Substitutions in an antibody Fv modelled against a TonB C-terminal domain-containing protein

An arginine, preceded by two valines and followed by a glycine, marked one strand of the target, a TonB C-terminal domain-containing protein from Longibacter salinarum. The sequence used may represent a single domain of that protein. The binder was an antibody Fv of 224 residues. Nothing was measured experimentally; all structures and binding effects were computational predictions.

Target sequence: MSGMEVISHTSKYLPACFVCCVLLLGGYGAEDSLGQADPVSPERDTVVVADRPPRMIGGMKALRAQVNYPDSARRQGIEGRVFVQFIVTTEGKPVDIKVVRGLHGALDQAAINAVGKMKFDPGLLNGEPTNVVMSLPVTFELDR

Starting heavy-chain and light-chain variable domains: VH: QVQLLESGAVLARPGTSVKISCKASGFSISYEVLHWVKQRPGQGLEWIGGNVPGYGFIMYDPKFQGRVTITADTSTSTVFMELSSLRSEDTAVYYCARWDKRDGLYWGQGTLVTVSS VL: DIQMTQSPSSLSASVGDRVTITCKASQDIGSYLSWYQQKPEKAPKSLIYYKGRLSDGVPSRFSGSGSGTDYTLTISSLQPEDFATYYCLQQWAFLATFGGGTKVEIK

Modelled complex:
Amino acid sequence: MSGMEVISHTSKYLPACFVCCVLLLGGYGAEDSLGQADPVSPERDTVVVADRPPRMIGGMKALRAQVNYPDSARRQGIEGRVFVQFIVTTEGKPVDIKVVRGLHGALDQAAINAVGKMKFDPGLLNGEPTNVVMSLPVTFELDR
Amino acid sequence: QVQLLESGAVLARPGTSVKISCKASGFSISYEVLHWVKQRPGQGLEWIGGNVPGYGFIMYDPKFQGRVTITADTSTSTVFMELSSLRSEDTAVYYCARWDKRDGLYWGQGTLVTVSS
Amino acid sequence: DIQMTQSPSSLSASVGDRVTITCKASQDIGSYLSWYQQKPEKAPKSLIYYKGRLSDGVPSRFSGSGSGTDYTLTISSLQPEDFATYYCLQQWAFLATFGGGTKVEIK
């Protein structure tokens, strides 16, 4: 278990599902607008509890290799962890990457960027790839 | 000075729900990690879940998923844990704890919940 | 979940003894391990965080060490107030996991 408890169905995390309802029945009079293909809302197709959680390819070692320690934070001697939350899609890509426990503005952005470069094995629910909420620490330590 | 004050002991019947409060003073809960921890009589500590209210982030241990709800009211500096469908094994002390950025935990005094038929 | 195996589950010792308690994690937790002391009917008290950093007000007879998956709490000379139950906690993940506890009893 990746240490992540998957949470879905809360509107305060993913308010975008409101957009999907606007176009349900309006389009037949205007064929050109019939096929508005809004992306499937991650909130509606996303679970917090999966039978098999997502797995980050290359593990924490690969994540550390993607981290760029900003010079401004390095000069200030700032160390610690940034926790990020994101959705691992059915294709194994991290989307909607947000900081959920910050450390420093430049480090927070570096953490988002590092996770954004990672690839994942997707989570499974009832044997099917499913969008799954995940969180991870991104560690910033100075050589001493 | 940091304080976490939990609500009082509860006697409950099986199948009902309980909602425990944890009021913080000396800090803002908005960007702090607030954990909930269970301890059955004579047994060890068990993490239930936690949240960061200002980020709207909540996570539960899978064992409690579906029966526990963690909420917060930042205007009153209070975090809540509600446990539903109570069973006898839910008889325990429930602690709230603040996980600070230096990785220390500051604990509330605990709330005893007794579930008896 | 990250599993924490704490040993021993209990031990008997005398005042002045050196006491060692271990925790093993099911995966590398990057030294994000803390130790807590709990006396009967009291909330746990923080002793050590980040494997070896003493919390405020904790006597220097307490020390922590380890790396990767293996961590140790040591009490160099046990005092009467140290008879308690001790827990490790991994804080690498947001989903925190406690060890099973070690009860230190007077011999």
């Amino acid at each position: 278990m990746s240490g992540m408890e998957v949470i879905s169905h809360t509107s305060k995390y993913l308010p975008a599902c409101f957009v999907c309802c606007v176009l349900l029945l309006g389009g037949y009079g205007a064929e050109d607008s019939l096929g508005q293909a809004d992306p499937v809302s991650p909130e509606r197709d996303t679970v917090v509890v999966a039978d098999r959680p997502p797995r980050m390819i290359g593990g924490m070692k690969a994540l550390r290799a993607q981290v760029n320690y900003p010079d401004s934070a390095r000069r200030q001697g700032i160390e610690g962890r940034v926790f990020v939350q994101f959705i691992v899609t059915t294709e194994g890509k991290p989307v909607d990457i947000k900081v959920v426990r910050g450390l420093h503005g430049a480090l927070d952005q570096a953490a988002i960027n590092a996770v954004g470069k990672m690839k994942f094995d997707p989570g499974l629910l009832n044997g099917e790839p499913t969008n799954v909420v995940m969180s991870l620490p991104v560690t910033f330590e100075l050589d001493r | 000075q940091v304080q976490l004050l939990e609500s009082g002991a509860v006697l409950a019947r099986p199948g009902t729900s309980v909602k425990i409060s944890c009021k913080a003073s000396g800090f803002s809960i908005s960007y702090e990690v607030l954990h909930w921890v269970k301890q059955r009589p004579g047994q060890g500590l068990e993490w239930i879940g936690g949240n960061v209210p200002g980020y709207g982030f909540i996570m539960y241990d899978p064992k409690f998923q579906g029966r526990v709800t963690i909420t917060a009211d930042t205007s009153t500096s209070t975090v809540f844990m509600e446990l539903s469908s109570l069973r006898s094994e839910d008889t325990a002390v429930y602690y709230c704890a603040r996980w600070d950025k230096r990785d220390g935990l500051y604990w509330g005094q605990g709330t005893l919940v007794t579930v008896s038929s | 979940d990250i599993q924490m195996t704490q040993s021993p589950s209990s031990l008997s010792a005398s005042v002045g003894d050196r006491v060692t308690i271990t925790c093993k994690a099911s995966q590398d937790i990057g030294s994000y391990l803390s130790w807590y002391q709990q006396k009967p009917e009291k909330a746990p008290k923080s002793l050590i965080y980040y494997k070896g950093r003493l919390s405020d007000g904790v006597p220097s007879r307490f020390s922590g060490s380890g790396s990767g998956t293996d961590y140790t709490l040591t009490i160099s000379s046990l005092q009467p107030e140290d008879f308690a139950t001790y827990y490790c906690l991994q804080q690498w993940a947001f989903l925190a996991t406690f060890g099973g506890g070690t009860k230190v009893e007077i011999k």

Residues were numbered sequentially along each chain rather than by an antibody convention. Each step was made on, and compared with, the parent sequence, meaning the best design up to that point. The starting design could not be placed reliably on the target.

(1) Introduced into CDR-H3, heavy-chain D100→K gave a predicted affinity that was compromised. The substitution replaced a short acidic side chain with a long basic one. Neither version adopted a dependable pose, so the effect of reversing the charge could not be traced to any contact. The starting design remained the parent sequence.

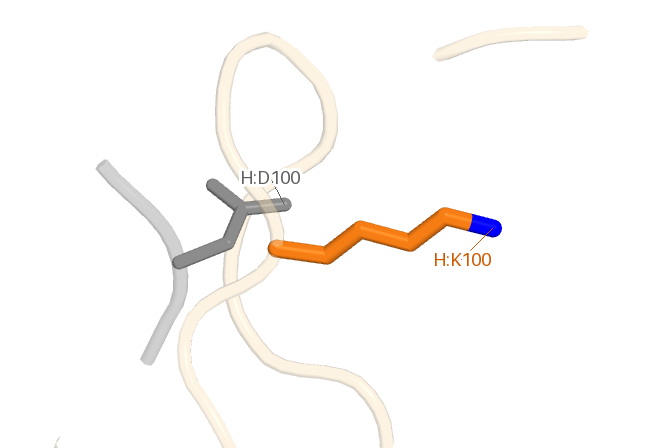
Heavy-chain D100→K, with the old binder laid onto the new pose, the old side chain in gray and the new in orange; target residues, blue in these close-ups, are too distant to appear. Here and below, any dashes link polar atoms that lie close in one sampled model; the description keeps to bonds found in a majority of the models.

(2) With heavy-chain W99→I, also in CDR-H3, predicted binding weakened. A broad aromatic ring gave way to a smaller, branched aliphatic group. The binder's position was uncertain both before and after, leaving no contacts to explain the decline, and the tryptophan was retained.

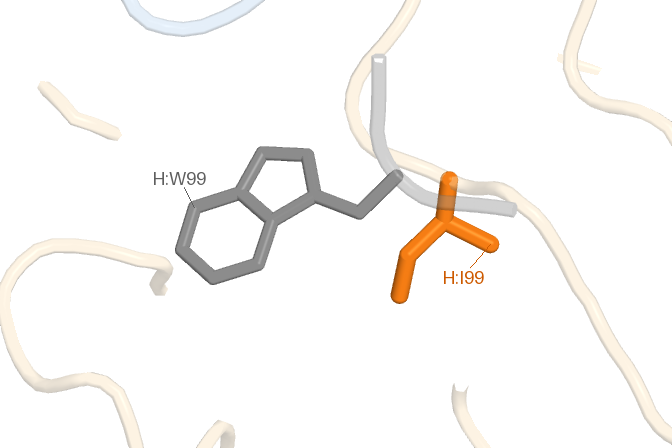
Heavy-chain W99→I, with the old binder laid onto the new pose and no target residue near enough to be drawn.

(3) Scoring heavy-chain Y55→F in CDR-H2 together with heavy-chain D103→Y in CDR-H3 suggested poorer binding to the target. The first removed a hydroxyl group, and the second exchanged a negative charge for an aromatic ring. No reliable pose emerged, and the two effects could not be separated. Both substitutions were discarded.

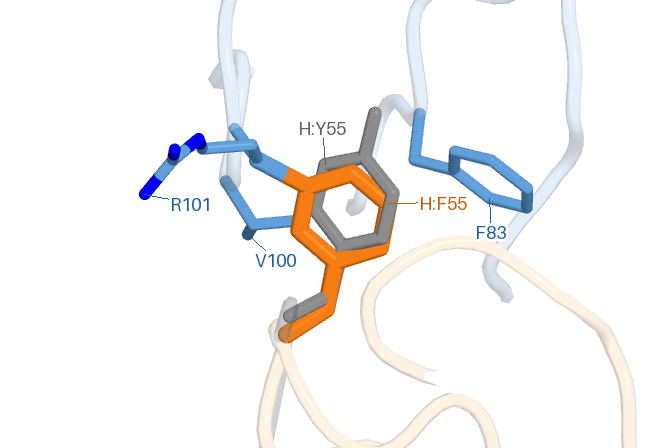
Heavy-chain Y55→F with target F83, V100 and R101, the old binder laid onto the new pose.

(4) Versus the parent sequence, heavy-chain I58→T in CDR-H2 was predicted to bind better. The binder now took up a defined position, although the threonine itself made no consistent contact with the target. Replacing a hydrophobic side chain with a smaller, polar one may have influenced the neighbouring loop, but no direct interaction accounted for the gain. This variant became the parent sequence.

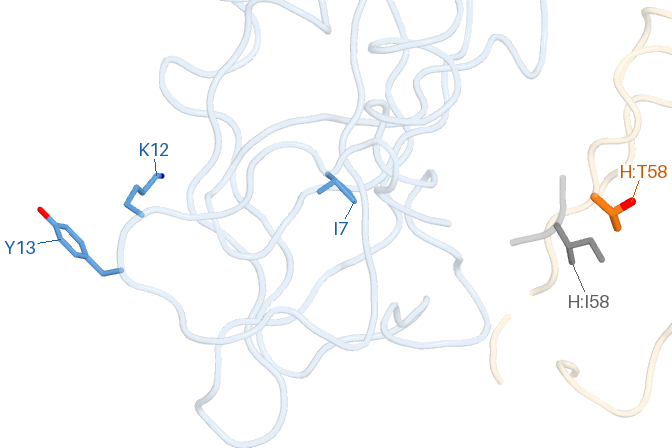
Heavy-chain I58→T with target I7, K12 and Y13.

(5) Introduced as a pair, heavy-chain F57→T in CDR-H2 and light-chain Y32→W in CDR-L1 gave a computed affinity that was severely compromised. In the parent sequence, the phenylalanine had rested against target Q85 and V100, while the tyrosine had lain against target R81 and hydrogen-bonded to target E141. The variant could no longer be placed with confidence. Threonine offers much less nonpolar surface than phenylalanine, and tryptophan is bulkier than tyrosine and lacks its hydroxyl. Either could have been responsible, and neither was kept.

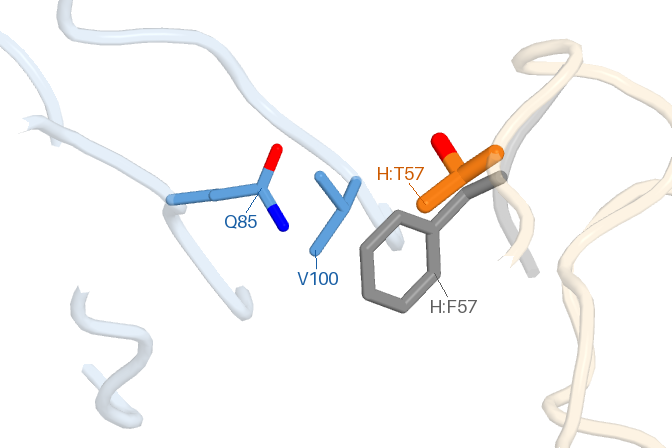
Heavy-chain F57→T with target Q85 and V100.

(6) With light-chain G30→E in CDR-L1, modelled binding weakened. The glycine had made no persistent target contact, and the glutamate variant lacked a dependable pose. Adding a charged side chain in place of glycine also restricts the backbone, which may have disturbed the loop in this background, but the contacts did not establish a cause. The parent sequence was unchanged.

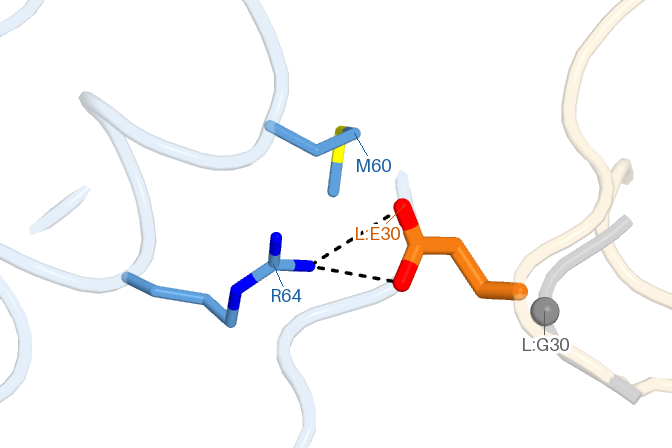
Light-chain G30→E with target M60 and R64.

(7) Scoring light-chain F94→L in CDR-L3 suggested much poorer binding to the target. The phenylalanine had packed against target F83, a strand residue, and with leucine the pose became uncertain. Since leucine is also hydrophobic, the result implied that this contact needed the size or flat face of an aromatic ring. The phenylalanine stayed.

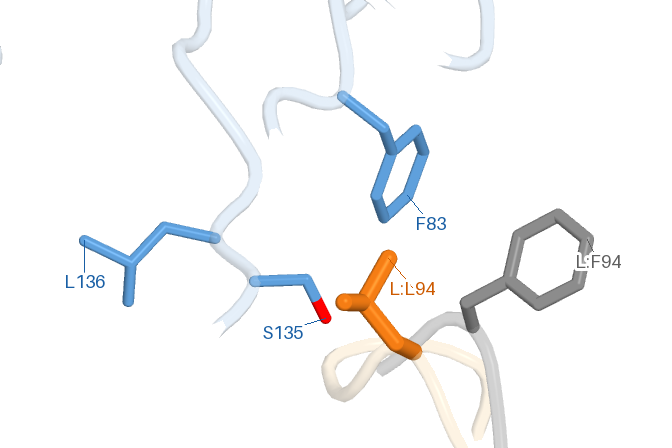
Light-chain F94→L with target F83, S135 and L136, the variant laid onto the earlier design's pose.

(8) Versus the parent sequence, heavy-chain D100→N was predicted to bind far worse. The aspartate had hydrogen-bonded to target R101 through its backbone, whereas the asparagine variant had no well-defined placement. Asparagine preserves that backbone and nearly the same shape, so the missing negative charge was a plausible cause, whether it had attracted the arginine or supported the CDR-H3 conformation. The decline with lysine in step 1 was consistent with this reading. Aspartate was retained.

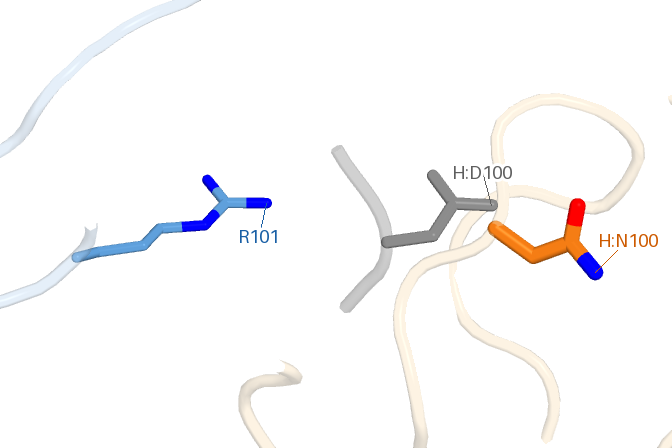
Heavy-chain D100→N with target R101, the variant laid onto the earlier design's pose.

(9) Introduced on its own, heavy-chain D103→Y gave a predicted affinity that was sharply reduced. The aspartate had formed a salt bridge with target R81, and the tyrosine variant could not be positioned reliably. A bulky, neutral ring cannot supply that charge pairing, which probably explained the loss. The same substitution may have contributed to the decline in step 3, although that background differed. It was again discarded.

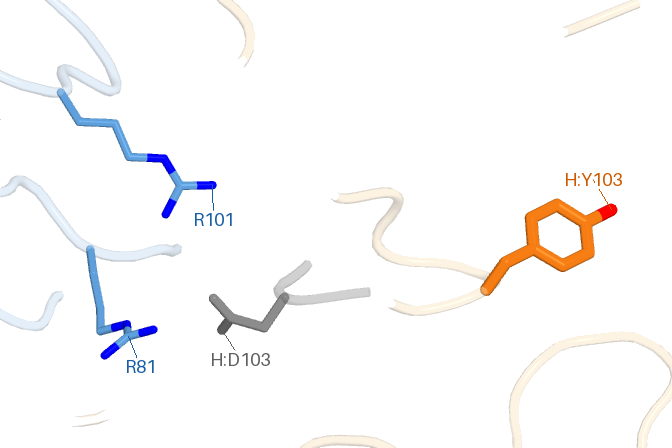
Heavy-chain D103→Y with target R81 and R101, the variant laid onto the earlier design's pose.

(10) With heavy-chain V52→E in CDR-H2, computed binding weakened greatly. The valine had only grazed target V100 and R101, yet its replacement left the binder without a settled pose. Despite the nearby arginine, an acid was not accommodated, perhaps because a longer, charged side chain was costly to confine beside target V100. The valine was kept.

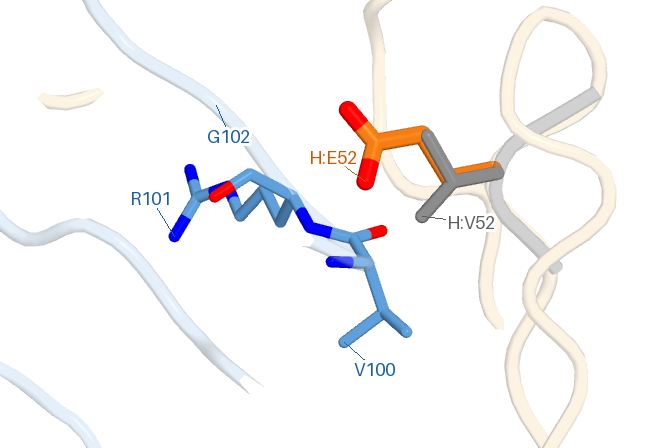
Heavy-chain V52→E with target V100, R101 and G102, the variant laid onto the earlier design's pose.

(11) Scoring heavy-chain Y31→N in CDR-H1 suggested better binding to the target. The tyrosine had had no stable partner, and the asparagine made only glancing contact with target R101, but the binder shifted. Heavy-chain V52 now packed against target R101, and light-chain Y32 gained a hydrogen bond to target T139, while the backbone of heavy-chain W99 lost its hydrogen bond to target R101. The smaller residue may have let the Fv settle more favorably around the arginine. The substitution was carried forward.

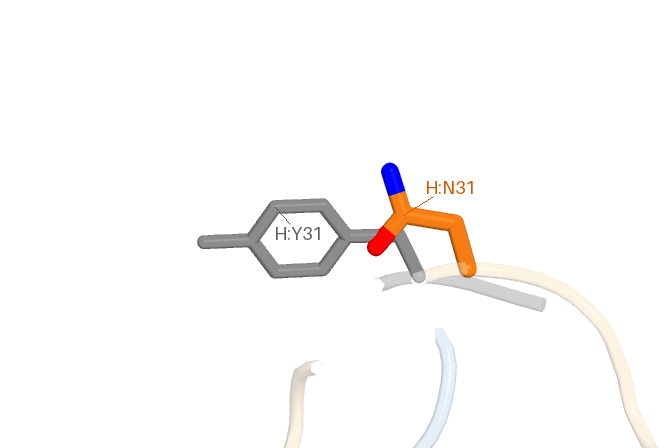
Heavy-chain Y31→N, with no target residue close enough to be drawn.

(12) Versus the parent sequence, light-chain L95→Q in CDR-L3 was predicted to bind better. Neither the leucine nor the more polar glutamine engaged the target consistently. The pose moved again, but the contacts offered no explanation for the improvement. Glutamine was adopted into the parent sequence.

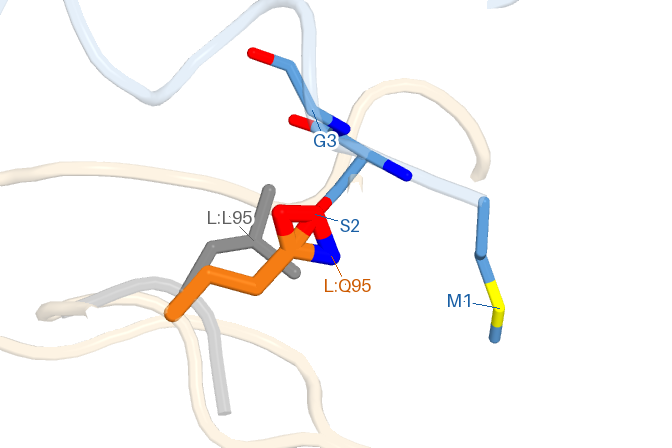
Light-chain L95→Q with target M1, S2 and G3, the old binder laid onto the new pose.

(13) Introduced together, the heavy-chain reversion N31→Y and light-chain A93→Q in CDR-L3 gave a modelled affinity that was heavily compromised. The restored tyrosine lost the asparagine's slight contact with target R101, while the glutamine, like the alanine before it, merely brushed target F83. In the shifted pose, heavy-chain W99 and D100 both gained backbone hydrogen bonds to target R101, and the tryptophan also packed against it. However, heavy-chain V52 no longer packed against that arginine, nor light-chain F94 against target F83. The added hydrogen bonds apparently did not compensate for the lost packing, in keeping with the sensitivity of those two positions in steps 7 and 10. The decline could not be assigned to one substitution, and both were dropped.

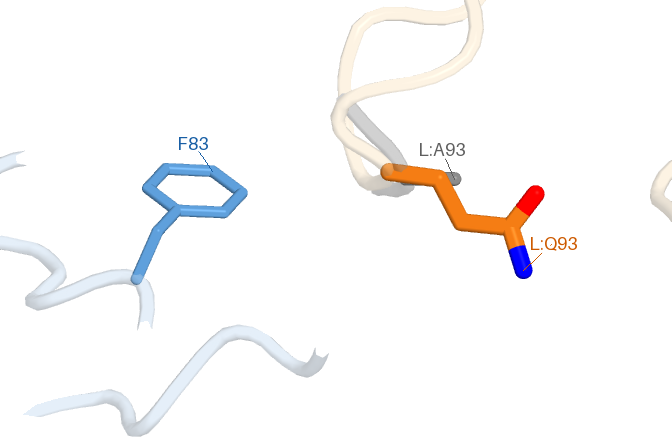
Light-chain A93→Q with target F83.

(14) With light-chain G30→E in CDR-L1 and light-chain Q91→N in CDR-L3, predicted binding improved. Where glycine had made no lasting contact, the glutamate lay against target M60 and formed a salt bridge with target R64, both helical residues. Its methylene groups suited the methionine and its carboxylate the arginine. The shorter asparagine preserved the backbone hydrogen bond that glutamine had made to target R81. As the pose adjusted, heavy-chain F57 gained packing against target Q85, and heavy-chain K101 against target R101. The same glutamate had been unfavorable in step 6, so its value seemed to depend on context, whether the accompanying asparagine or the substitutions adopted in between. Neither substitution could be credited alone, and both were kept.

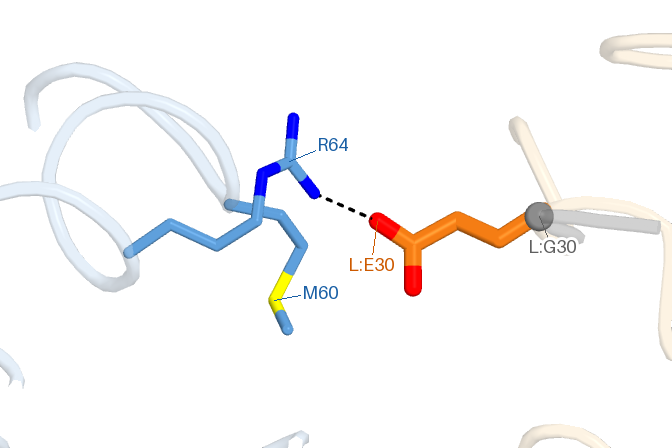
Light-chain G30→E with target M60 and R64.

The design from step 14 was the best overall, carrying heavy-chain Y31→N and I58→T and light-chain G30→E, Q91→N and L95→Q. It was predicted to bind far better than the starting design, and its interface was modelled with confidence.

Final sequences: VH: QVQLLESGAVLARPGTSVKISCKASGFSISNEVLHWVKQRPGQGLEWIGGNVPGYGFTMYDPKFQGRVTITADTSTSTVFMELSSLRSEDTAVYYCARWDKRDGLYWGQGTLVTVSS VL: DIQMTQSPSSLSASVGDRVTITCKASQDIESYLSWYQQKPEKAPKSLIYYKGRLSDGVPSRFSGSGSGTDYTLTISSLQPEDFATYYCLQNWAFQATFGGGTKVEIK

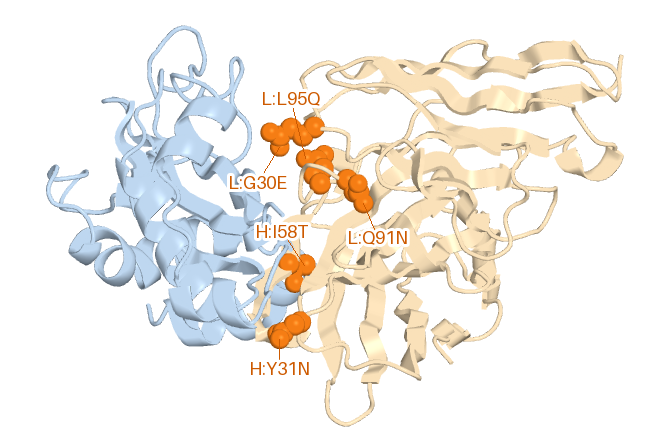
The whole final complex, with the target in pale blue, the binder in pale orange and the side chains that differ from the start as orange spheres.

Taken together, the predictions favored a binder that enclosed target R101 with packing contacts, supplied here by heavy-chain V33, V52, Y55 and K101. Aromatic side chains covered much of the surrounding strand surface. Heavy-chain Y55 lay along target V99 to G102 and hydrogen-bonded to the glycine backbone, heavy-chain F57 covered target Q85 and V100, and heavy-chain W99 and light-chain F94 both met target F83. Target R81 was held by the ring of light-chain Y32 and by backbone hydrogen bonds from light-chain N91 and W92, the latter also packing against target M60 and P137. At the periphery, light-chain E30 paired with target R64, and heavy-chain framework residue P62 rested against target V49.

The predictions further favored aspartate at heavy-chain positions 100 and 103, which had engaged the two strand arginines in an earlier pose, and smaller or more polar residues at heavy-chain positions 31 and 58 and light-chain position 95, which had little direct contact. They disfavored removing either of those acidic groups, replacing the aromatic side chains at heavy-chain position 99 or light-chain position 94 with aliphatic ones, and placing glutamate at heavy-chain position 52. Proximity to a target arginine was not enough to make an added acid beneficial, and the glutamate at light-chain position 30 was favored only in combination with other substitutions.